# Editing a nanobody against a DsbA family oxidoreductase

The target was a DsbA family oxidoreductase from Nocardioides: MIIDIWADVAHLDSYLAKVAWESALAEWEHSDDVQIVWHSYQVDRPSTYDAHRLLHLAGTTGRGDVARELMMKSFVTEEESSTDRAVLLRLAGEAGLDPAAAEALLDSDEHGYDVRVDEATAAQIGFAEAPYLVIDRKYGVGGAQPTAVYLSALNYARDHENETPEERTASACGGACGSCGCGA

The starting nanobody, numbered sequentially along its chain, was: QVQLQESGGGLVQAGGSLRLSCAASGTTVSINWMGWYRQAPGKERELVAGINSDGSTDYADSVKGRFTISRDNAKNTVYLQMNSLKPEDTAVYYCAVRPSIIDLLDPNRLYWGQGTQVTVSS

Backbone model:
């Protein structure tokens, strides 16, 4: 099971969703079968672009989860600036990133492409609310949700894993249509 | 497939009470946003009451203190208790669900029941 999550490190609802989602995985009996892929997303001003570039760097050395937690605590709970170079370099150091690599990143556009690809994918999905969670590229859950909703989403995706696209679109029409034109 | 079936509408005198029911199938009321809308003749459909997955509720100002949304998770049913009814409350009442879990092949984001008529005589 592959879970894609679009979230912003300076966004309160993204942080709340992370906490609730982690609680759901801790309770869920099939959590060993889950692979999580975090994607960059920017909700508001000021920009979190440089923070997200540092997150992609952190991911290359297995530090992505530590860096995300540190950034969310800094920007959401301690209200530190997501554009402050000294803050970004301190958080990178605390996450265990090489100080020279973090400084070189901030002086360049390194990992800028990775942030833009994540945002382009979000635009292609067209979700209206962040954070956004996608299970097996089939099911979406938008906004910050309680742990119970994330557990229900995990169970729903597992219970329907063998449904074909045709079966899914037939269910969406409510069974009243001979061919599916109900979406209008 | 998501289906919503309203019941409990009818004719009632002003000052009276009605309780609407919405039985859901193909979705779970406890994890979704559930709502009641109404549409009077010649008017746009308007939100009357909503209940979130966490149990929190919201009401239109015109019905606050008179109407109560609730749910019975065991029966997979949502209710609208309507007290102190006024002729202005006369409308078709629709149950609606906004699923928290969206199938990305499904273009719908909000599902509707067929509606139940409420008529309040003066």

All structures were computed, and the binding outcomes drawn from them are predictions, not measurements.

## CDR3 along the target's strand

The first design changed isoleucine 102 to valine and leucine 104 to isoleucine in the binder's CDR3. The old residues made backbone hydrogen bonds with target Gly140 and Lys138, respectively, and Leu104 packed against target Val134, Lys138 and Tyr139. Predicted affinity fell, so the starting nanobody remained the baseline. Both bonds survived, but binder residues 103, 105 and 106 lost some packing, suggesting that the altered side-chain shapes disturbed the loop's fit.

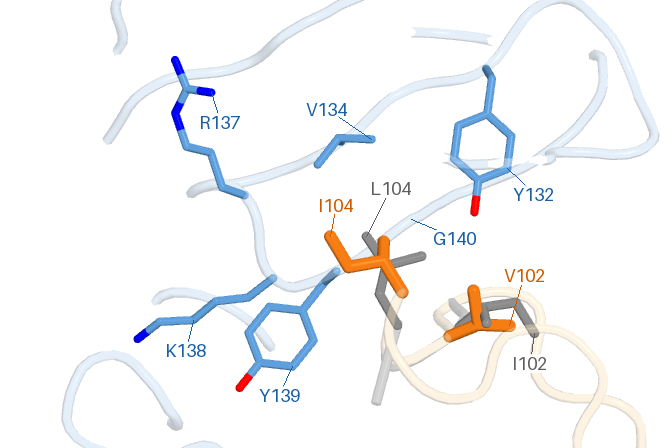
Leucine 104 to isoleucine and isoleucine 102 to valine (old side chains gray, new orange), beside target Val134 and Arg137 to Gly140 (blue). The close-ups each come from a single predicted structure, whose polar contacts are dashed; a bond that most other predictions lack is treated as absent in the text.

Next came isoleucine 102 to tryptophan with aspartate 103 to tryptophan. Ile102 bonded to the target's strand, while Asp103 lay against target Tyr139 and formed a salt bridge with target Arg168. Predicted binding was greatly reduced. The nanobody could no longer be placed reliably, so crowding and loss of the charge pair were only possible explanations.

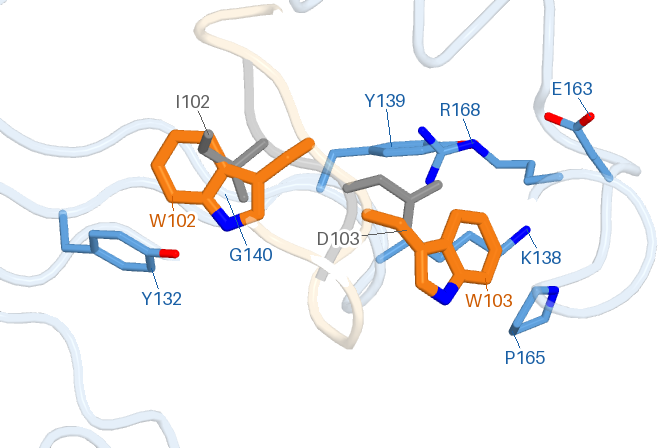
Aspartate 103 to tryptophan and isoleucine 102 to tryptophan, with target Tyr139, Gly140 and Arg168.

Leucine 105 to asparagine replaced a binder side chain resting on target Pro165, Arg168 and Thr169. The edit was predicted to weaken binding. Asn105 only grazed Pro165 and Arg168, and its polar amide was probably a poor substitute for leucine's hydrocarbon surface.

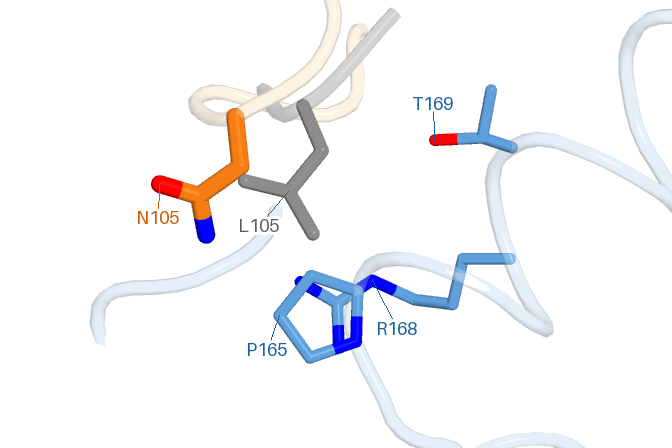
Leucine 105 to asparagine, near target Pro165, Arg168 and Thr169.

## CDR1 and the start of CDR3

In CDR1, valine 29 to serine altered a residue with no consistent target contact. Predicted affinity dropped. Ser29 reached target Tyr156, but the nanobody shifted, and its Ile31 and Ile101 both came away from target Ser152. The valine may have supported the loop's shape from within.

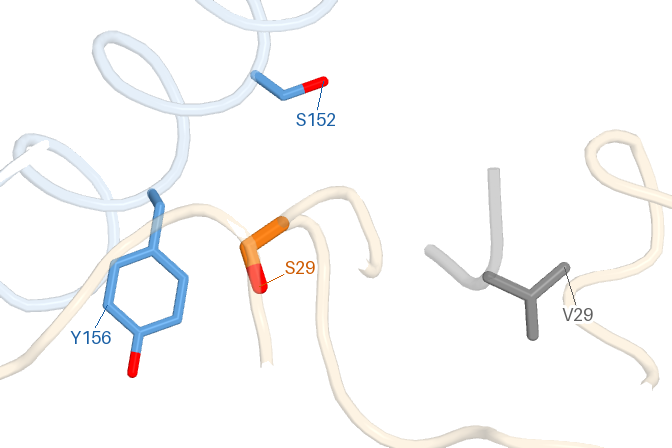
Valine 29 to serine, with the old binder overlaid on the new pose beside target Ser152 and Tyr156.

Another design paired serine 100 to lysine with isoleucine 102 to asparagine. Binder Ser100 brushed target Gly140 to Gly142, Gln145 and Val149, close to the backbone bond made by Ile102. The pair was predicted to destabilize the complex severely, and the baseline stayed as it was. No dependable binding arrangement emerged. Lysine may have lacked room, or position 102 may have needed a nonpolar side chain.

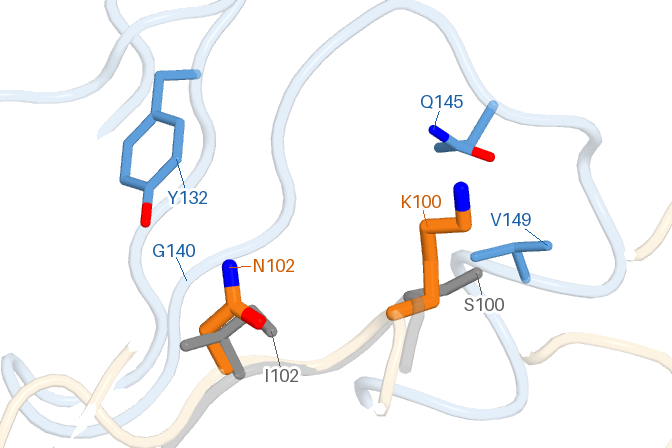
Serine 100 to lysine and isoleucine 102 to asparagine, with target Gly140, Gln145 and Val149.

## The loops facing the target's helices

Serine 53 to threonine in CDR2 was combined with aspartate 106 to tyrosine in CDR3. Ser53 skimmed target Gln145, Pro146 and Val149, and Asp106 sat against target Ala172. Predicted affinity rose, and this design became the baseline. Thr53 hydrogen-bonded to Gln145 and packed against Pro146 and Val149, plausibly helped by its extra methyl group. Tyr106 covered target Thr169 and Ala172 and hydrogen-bonded to the former. Either edit could have explained the gain.

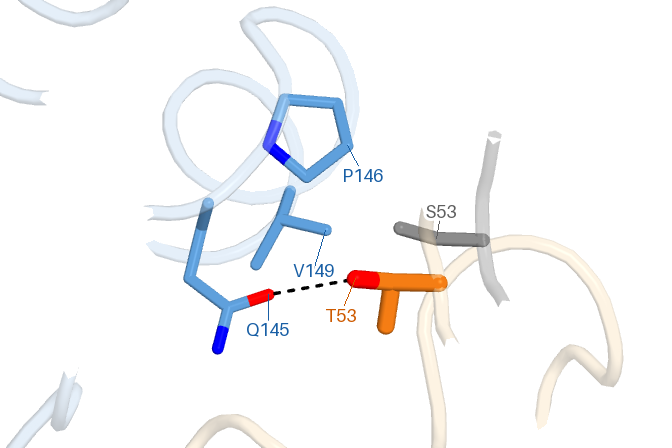
Serine 53 to threonine, beside target Gln145, Pro146 and Val149.

Tyrosine 106 to serine then removed the binder's ring from target Thr169 and Ala172. Predicted binding was essentially unchanged, and the baseline kept Tyr106. Ser106 made only glancing contact with Ala172. Since losing the ring and its hydrogen bond cost so little, Thr53 had probably supplied most of the preceding gain.

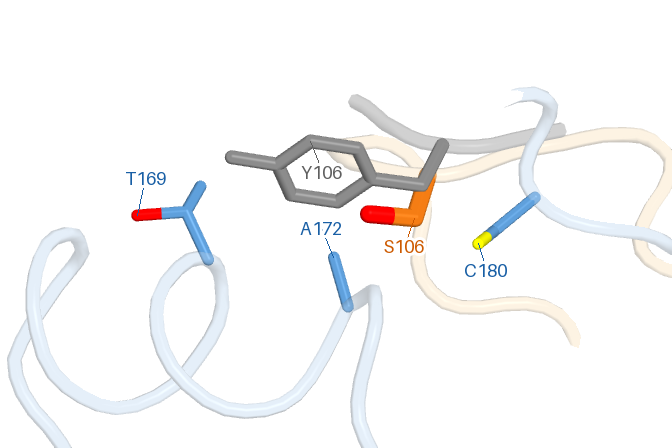
Tyrosine 106 to serine, near target Thr169, Ala172 and Cys180.

The following design changed isoleucine 31 to leucine and isoleucine 102 to valine. Binder Ile31 touched target Ala148, Val149 and Ser152, while Ile102 still bonded to target Gly140. Together the edits were predicted to strengthen binding, and both entered the baseline. Leu31 packed against only Ala148 and Val149, and Val102 kept the backbone bond, so the contacts did not explain the gain. Valine's acceptability here did point toward Ile104 as the likelier liability in the first design.

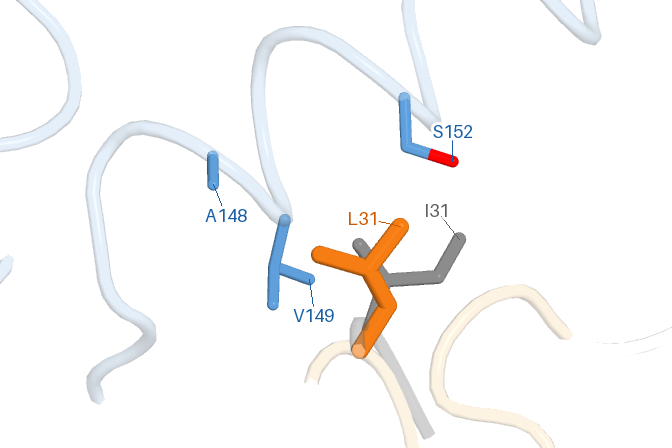
Isoleucine 31 to leucine, beside target Ala148, Val149 and Ser152.

Leucine 31 to methionine came with threonine 53 to leucine. Binder Leu31 lay on target Ala148 and Val149, and Thr53 engaged target Gln145, Pro146 and Val149. The combination was predicted to be deleterious. Met31 kept the same partners, whereas Leu53 retained only Pro146, and binder Asp103 lost some packing. Losing threonine's hydrogen bond and compact fit was a plausible cause, although neither edit was tested alone.

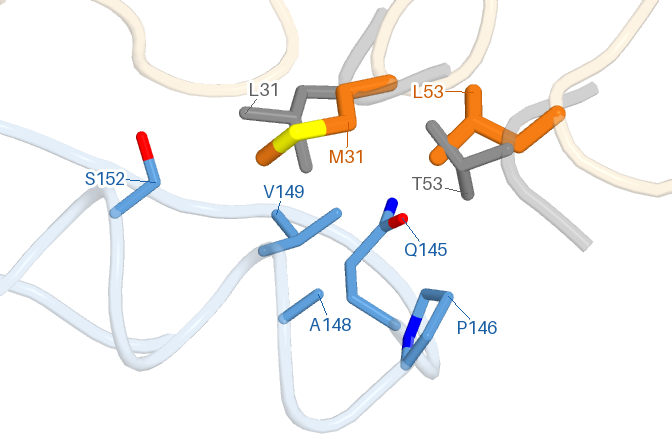
Leucine 31 to methionine and threonine 53 to leucine, with target Gln145, Pro146, Ala148 and Val149.

## The target's Pro146 loop and the flanks of CDR3

Aspartate 54 to tryptophan and serine 100 to glycine altered two lightly engaged binder residues. Asp54 just reached target Pro146, and Ser100 skirted the target's strand around Val141. The pair was predicted to be neutral and was not kept. Trp54 nevertheless spread over target Ala144, Gln145 and Pro146 and hydrogen-bonded to the Ala144 backbone. Gly100 touched less than serine had, and its flexibility may have offset a benefit from the ring.

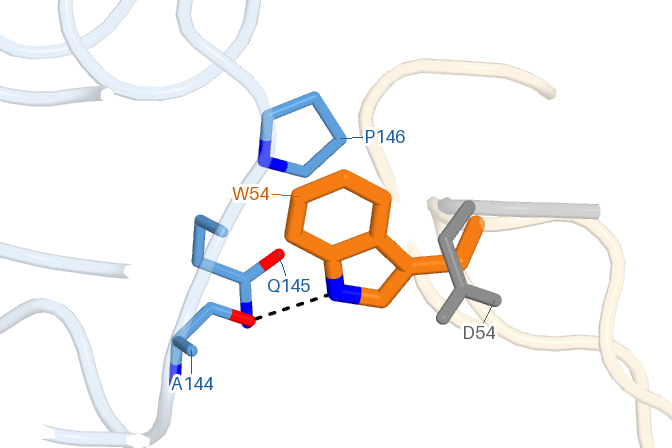
Aspartate 54 to tryptophan, beside target Ala144, Gln145 and Pro146.

Late in CDR3, leucine 110 to phenylalanine changed a residue that made no lasting contact with the target. Predicted affinity held about level, and Leu110 stayed. Phenylalanine found no steady partner either, which probably explained the indifference.

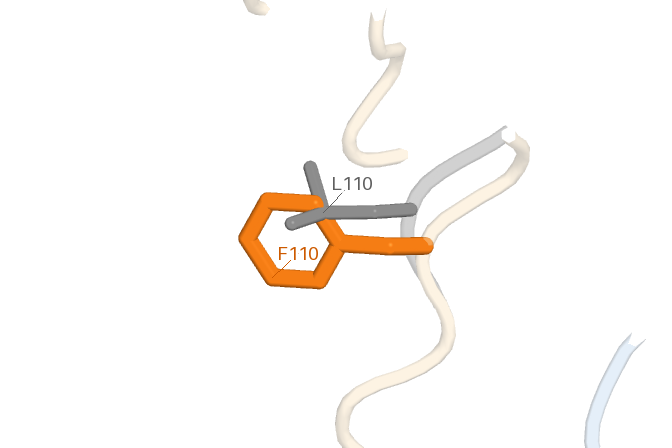
Leucine 110 to phenylalanine, with no target residue close enough to be drawn.

Aspartate 54 to tyrosine returned to the binder position at the edge of target Pro146, this time as a lone edit. Predicted binding improved, and Tyr54 joined the baseline. It packed across target Ala144, Gln145 and Pro146 and hydrogen-bonded to the backbones of Ala144 and Gln145. Tyrosine likely suited this loop because aromatic rings pack well against proline, while a hydroxyl can pair with exposed backbone groups.

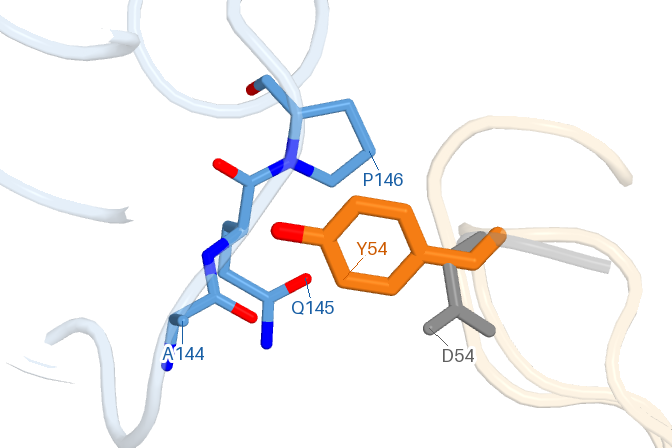
Aspartate 54 to tyrosine, beside target Ala144, Gln145 and Pro146.

## CDR3 at the target's Arg168 helix

Tyrosine 106 to phenylalanine took the hydroxyl from a binder residue that hydrogen-bonded to target Thr169 and also touched Ala172. The edit was predicted to be neutral, and tyrosine was retained. Phe106 packed against both target residues without the bond, again suggesting that it contributed little.

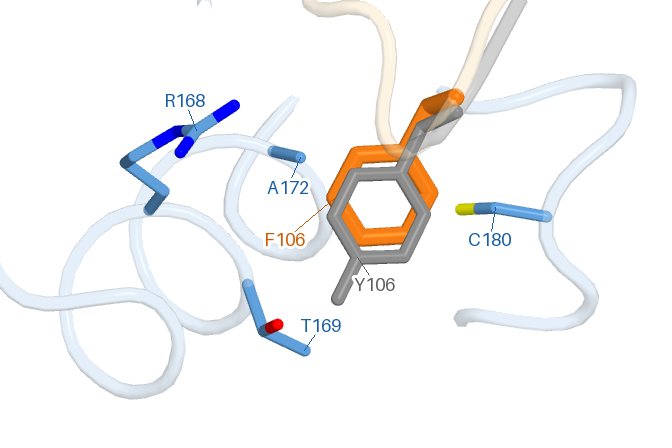
Tyrosine 106 to phenylalanine, near target Arg168, Thr169 and Ala172.

Aspartate 103 to glutamine removed a negative charge from the binder. Asp103 had formed the salt bridge with target Arg168 and also contacted target Tyr139 and Ala172. Predicted affinity fell. Gln103 lay against target Tyr139, Pro165 and Arg168, but the bridge was gone, the nanobody moved, and its Tyr111 lost a hydrogen bond to the Ala172 backbone. The charge pair probably helped hold CDR3 in position.

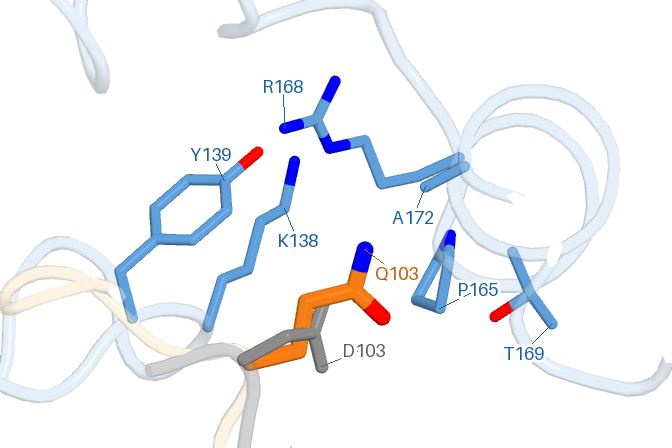
Aspartate 103 to glutamine, with target Tyr139, Pro165, Arg168 and Ala172.

## Across the target's loop and helices

The next design joined tyrosine 54 to tryptophan with isoleucine 101 to leucine. Binder Tyr54 covered target Ala144 to Pro146, and Ile101 rested on target Ser152, Ala153 and Tyr156. Predicted binding was about the same, and neither edit was carried forward. Trp54 preserved the packing and the Ala144 bond but lost the bond to Gln145, while Leu101 traded Ser152 for target Tyr139. Both positions seemed to accept similar side chains, though opposing effects could have cancelled.

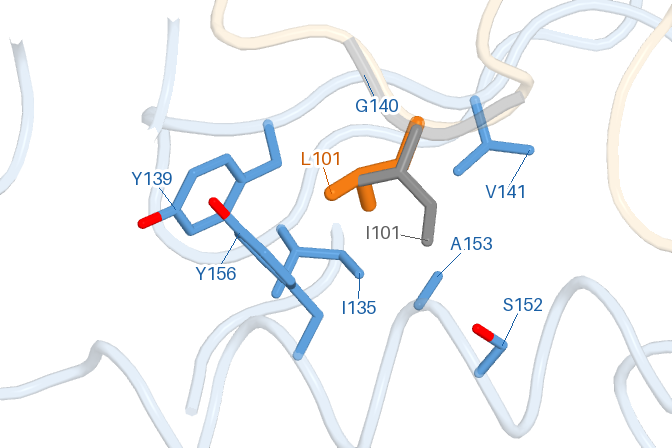
Isoleucine 101 to leucine, among target Tyr139, Ser152, Ala153 and Tyr156.

Leucine 31 to arginine and tyrosine 54 to arginine put positive charges where the binder met target Ala148 and Val149 and the Pro146 loop, respectively. This design was predicted to destabilize the complex. Arg31 hydrogen-bonded to target Ser152, and Arg54 formed a salt bridge with target Asp13, but of their former contacts only Pro146 remained. The new polar pairings apparently did not repay the lost packing and backbone bonds.

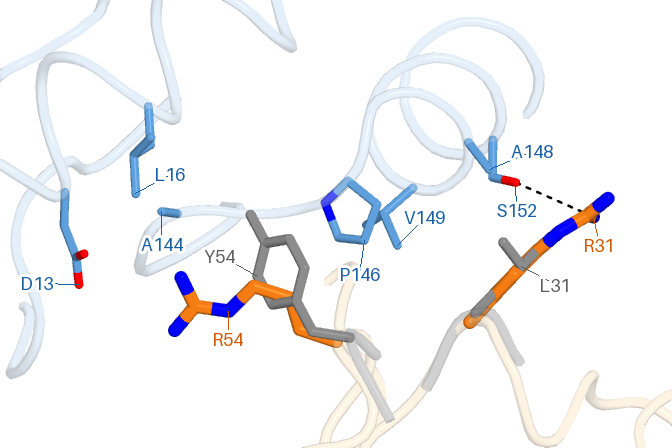
Tyrosine 54 to arginine and leucine 31 to arginine, with target Asp13, Pro146, Ala148, Val149 and Ser152.

Tyrosine 106 to histidine gave the binder a smaller ring at its contact with target Thr169 and Ala172. Predicted affinity hardly moved, leaving the baseline in place. His106 kept both the packing and a hydrogen bond to Thr169, consistent with a tolerant position.

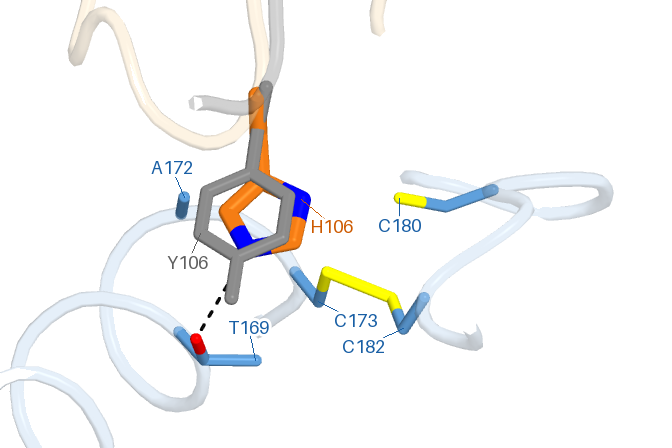
Tyrosine 106 to histidine, near target Thr169, Ala172 and Cys173.

## The whole interface

The best design carried isoleucine 31 to leucine, serine 53 to threonine, aspartate 54 to tyrosine, isoleucine 102 to valine and aspartate 106 to tyrosine. Its predicted binding was greatly improved over the start, and its interface was modelled with confidence.

Its sequence was: QVQLQESGGGLVQAGGSLRLSCAASGTTVSLNWMGWYRQAPGKERELVAGINTYGSTDYADSVKGRFTISRDNAKNTVYLQMNSLKPEDTAVYYCAVRPSIVDLLYPNRLYWGQGTQVTVSS

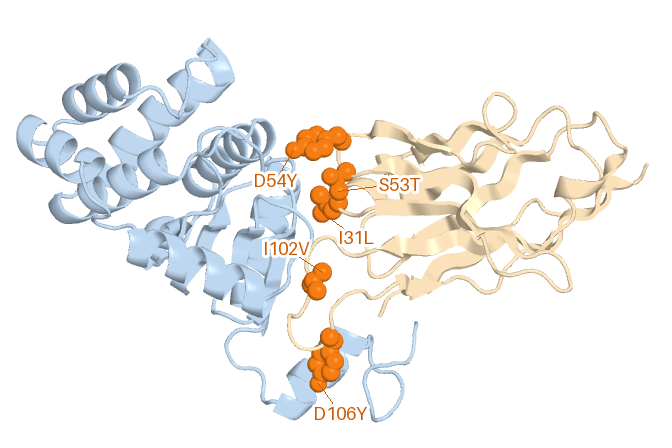
The final complex, with the target pale blue, the binder pale orange and side chains that differ from the start as orange spheres.

Against this target, the predictions favored a CDR3 bonded backbone to backbone with the strand at target Lys138 and Gly140. That meant a compact aliphatic residue at binder position 102, leucine at 104 and aspartate at 103 to pair with target Arg168. Nonpolar side chains at binder positions 101 and 105 supplied the flanking contacts.

In the binder's other loops, the predictions favored leucine at 31 against the target's helix, threonine at 53 for close packing and a hydrogen bond, and an aromatic hydrogen-bond donor at 54, with tyrosine best supported. Position 106 tolerated several side chains, and phenylalanine at 110 added nothing.

They argued against polar replacements for binder Val29 or Leu105 and against removing the charge at 103. Judging from paired edits, they also disfavored arginines at 31 and 54 and, most strongly, tryptophans at 102 and 103 or lysine at 100 with asparagine at 102, where CDR3 ran alongside the target's strand.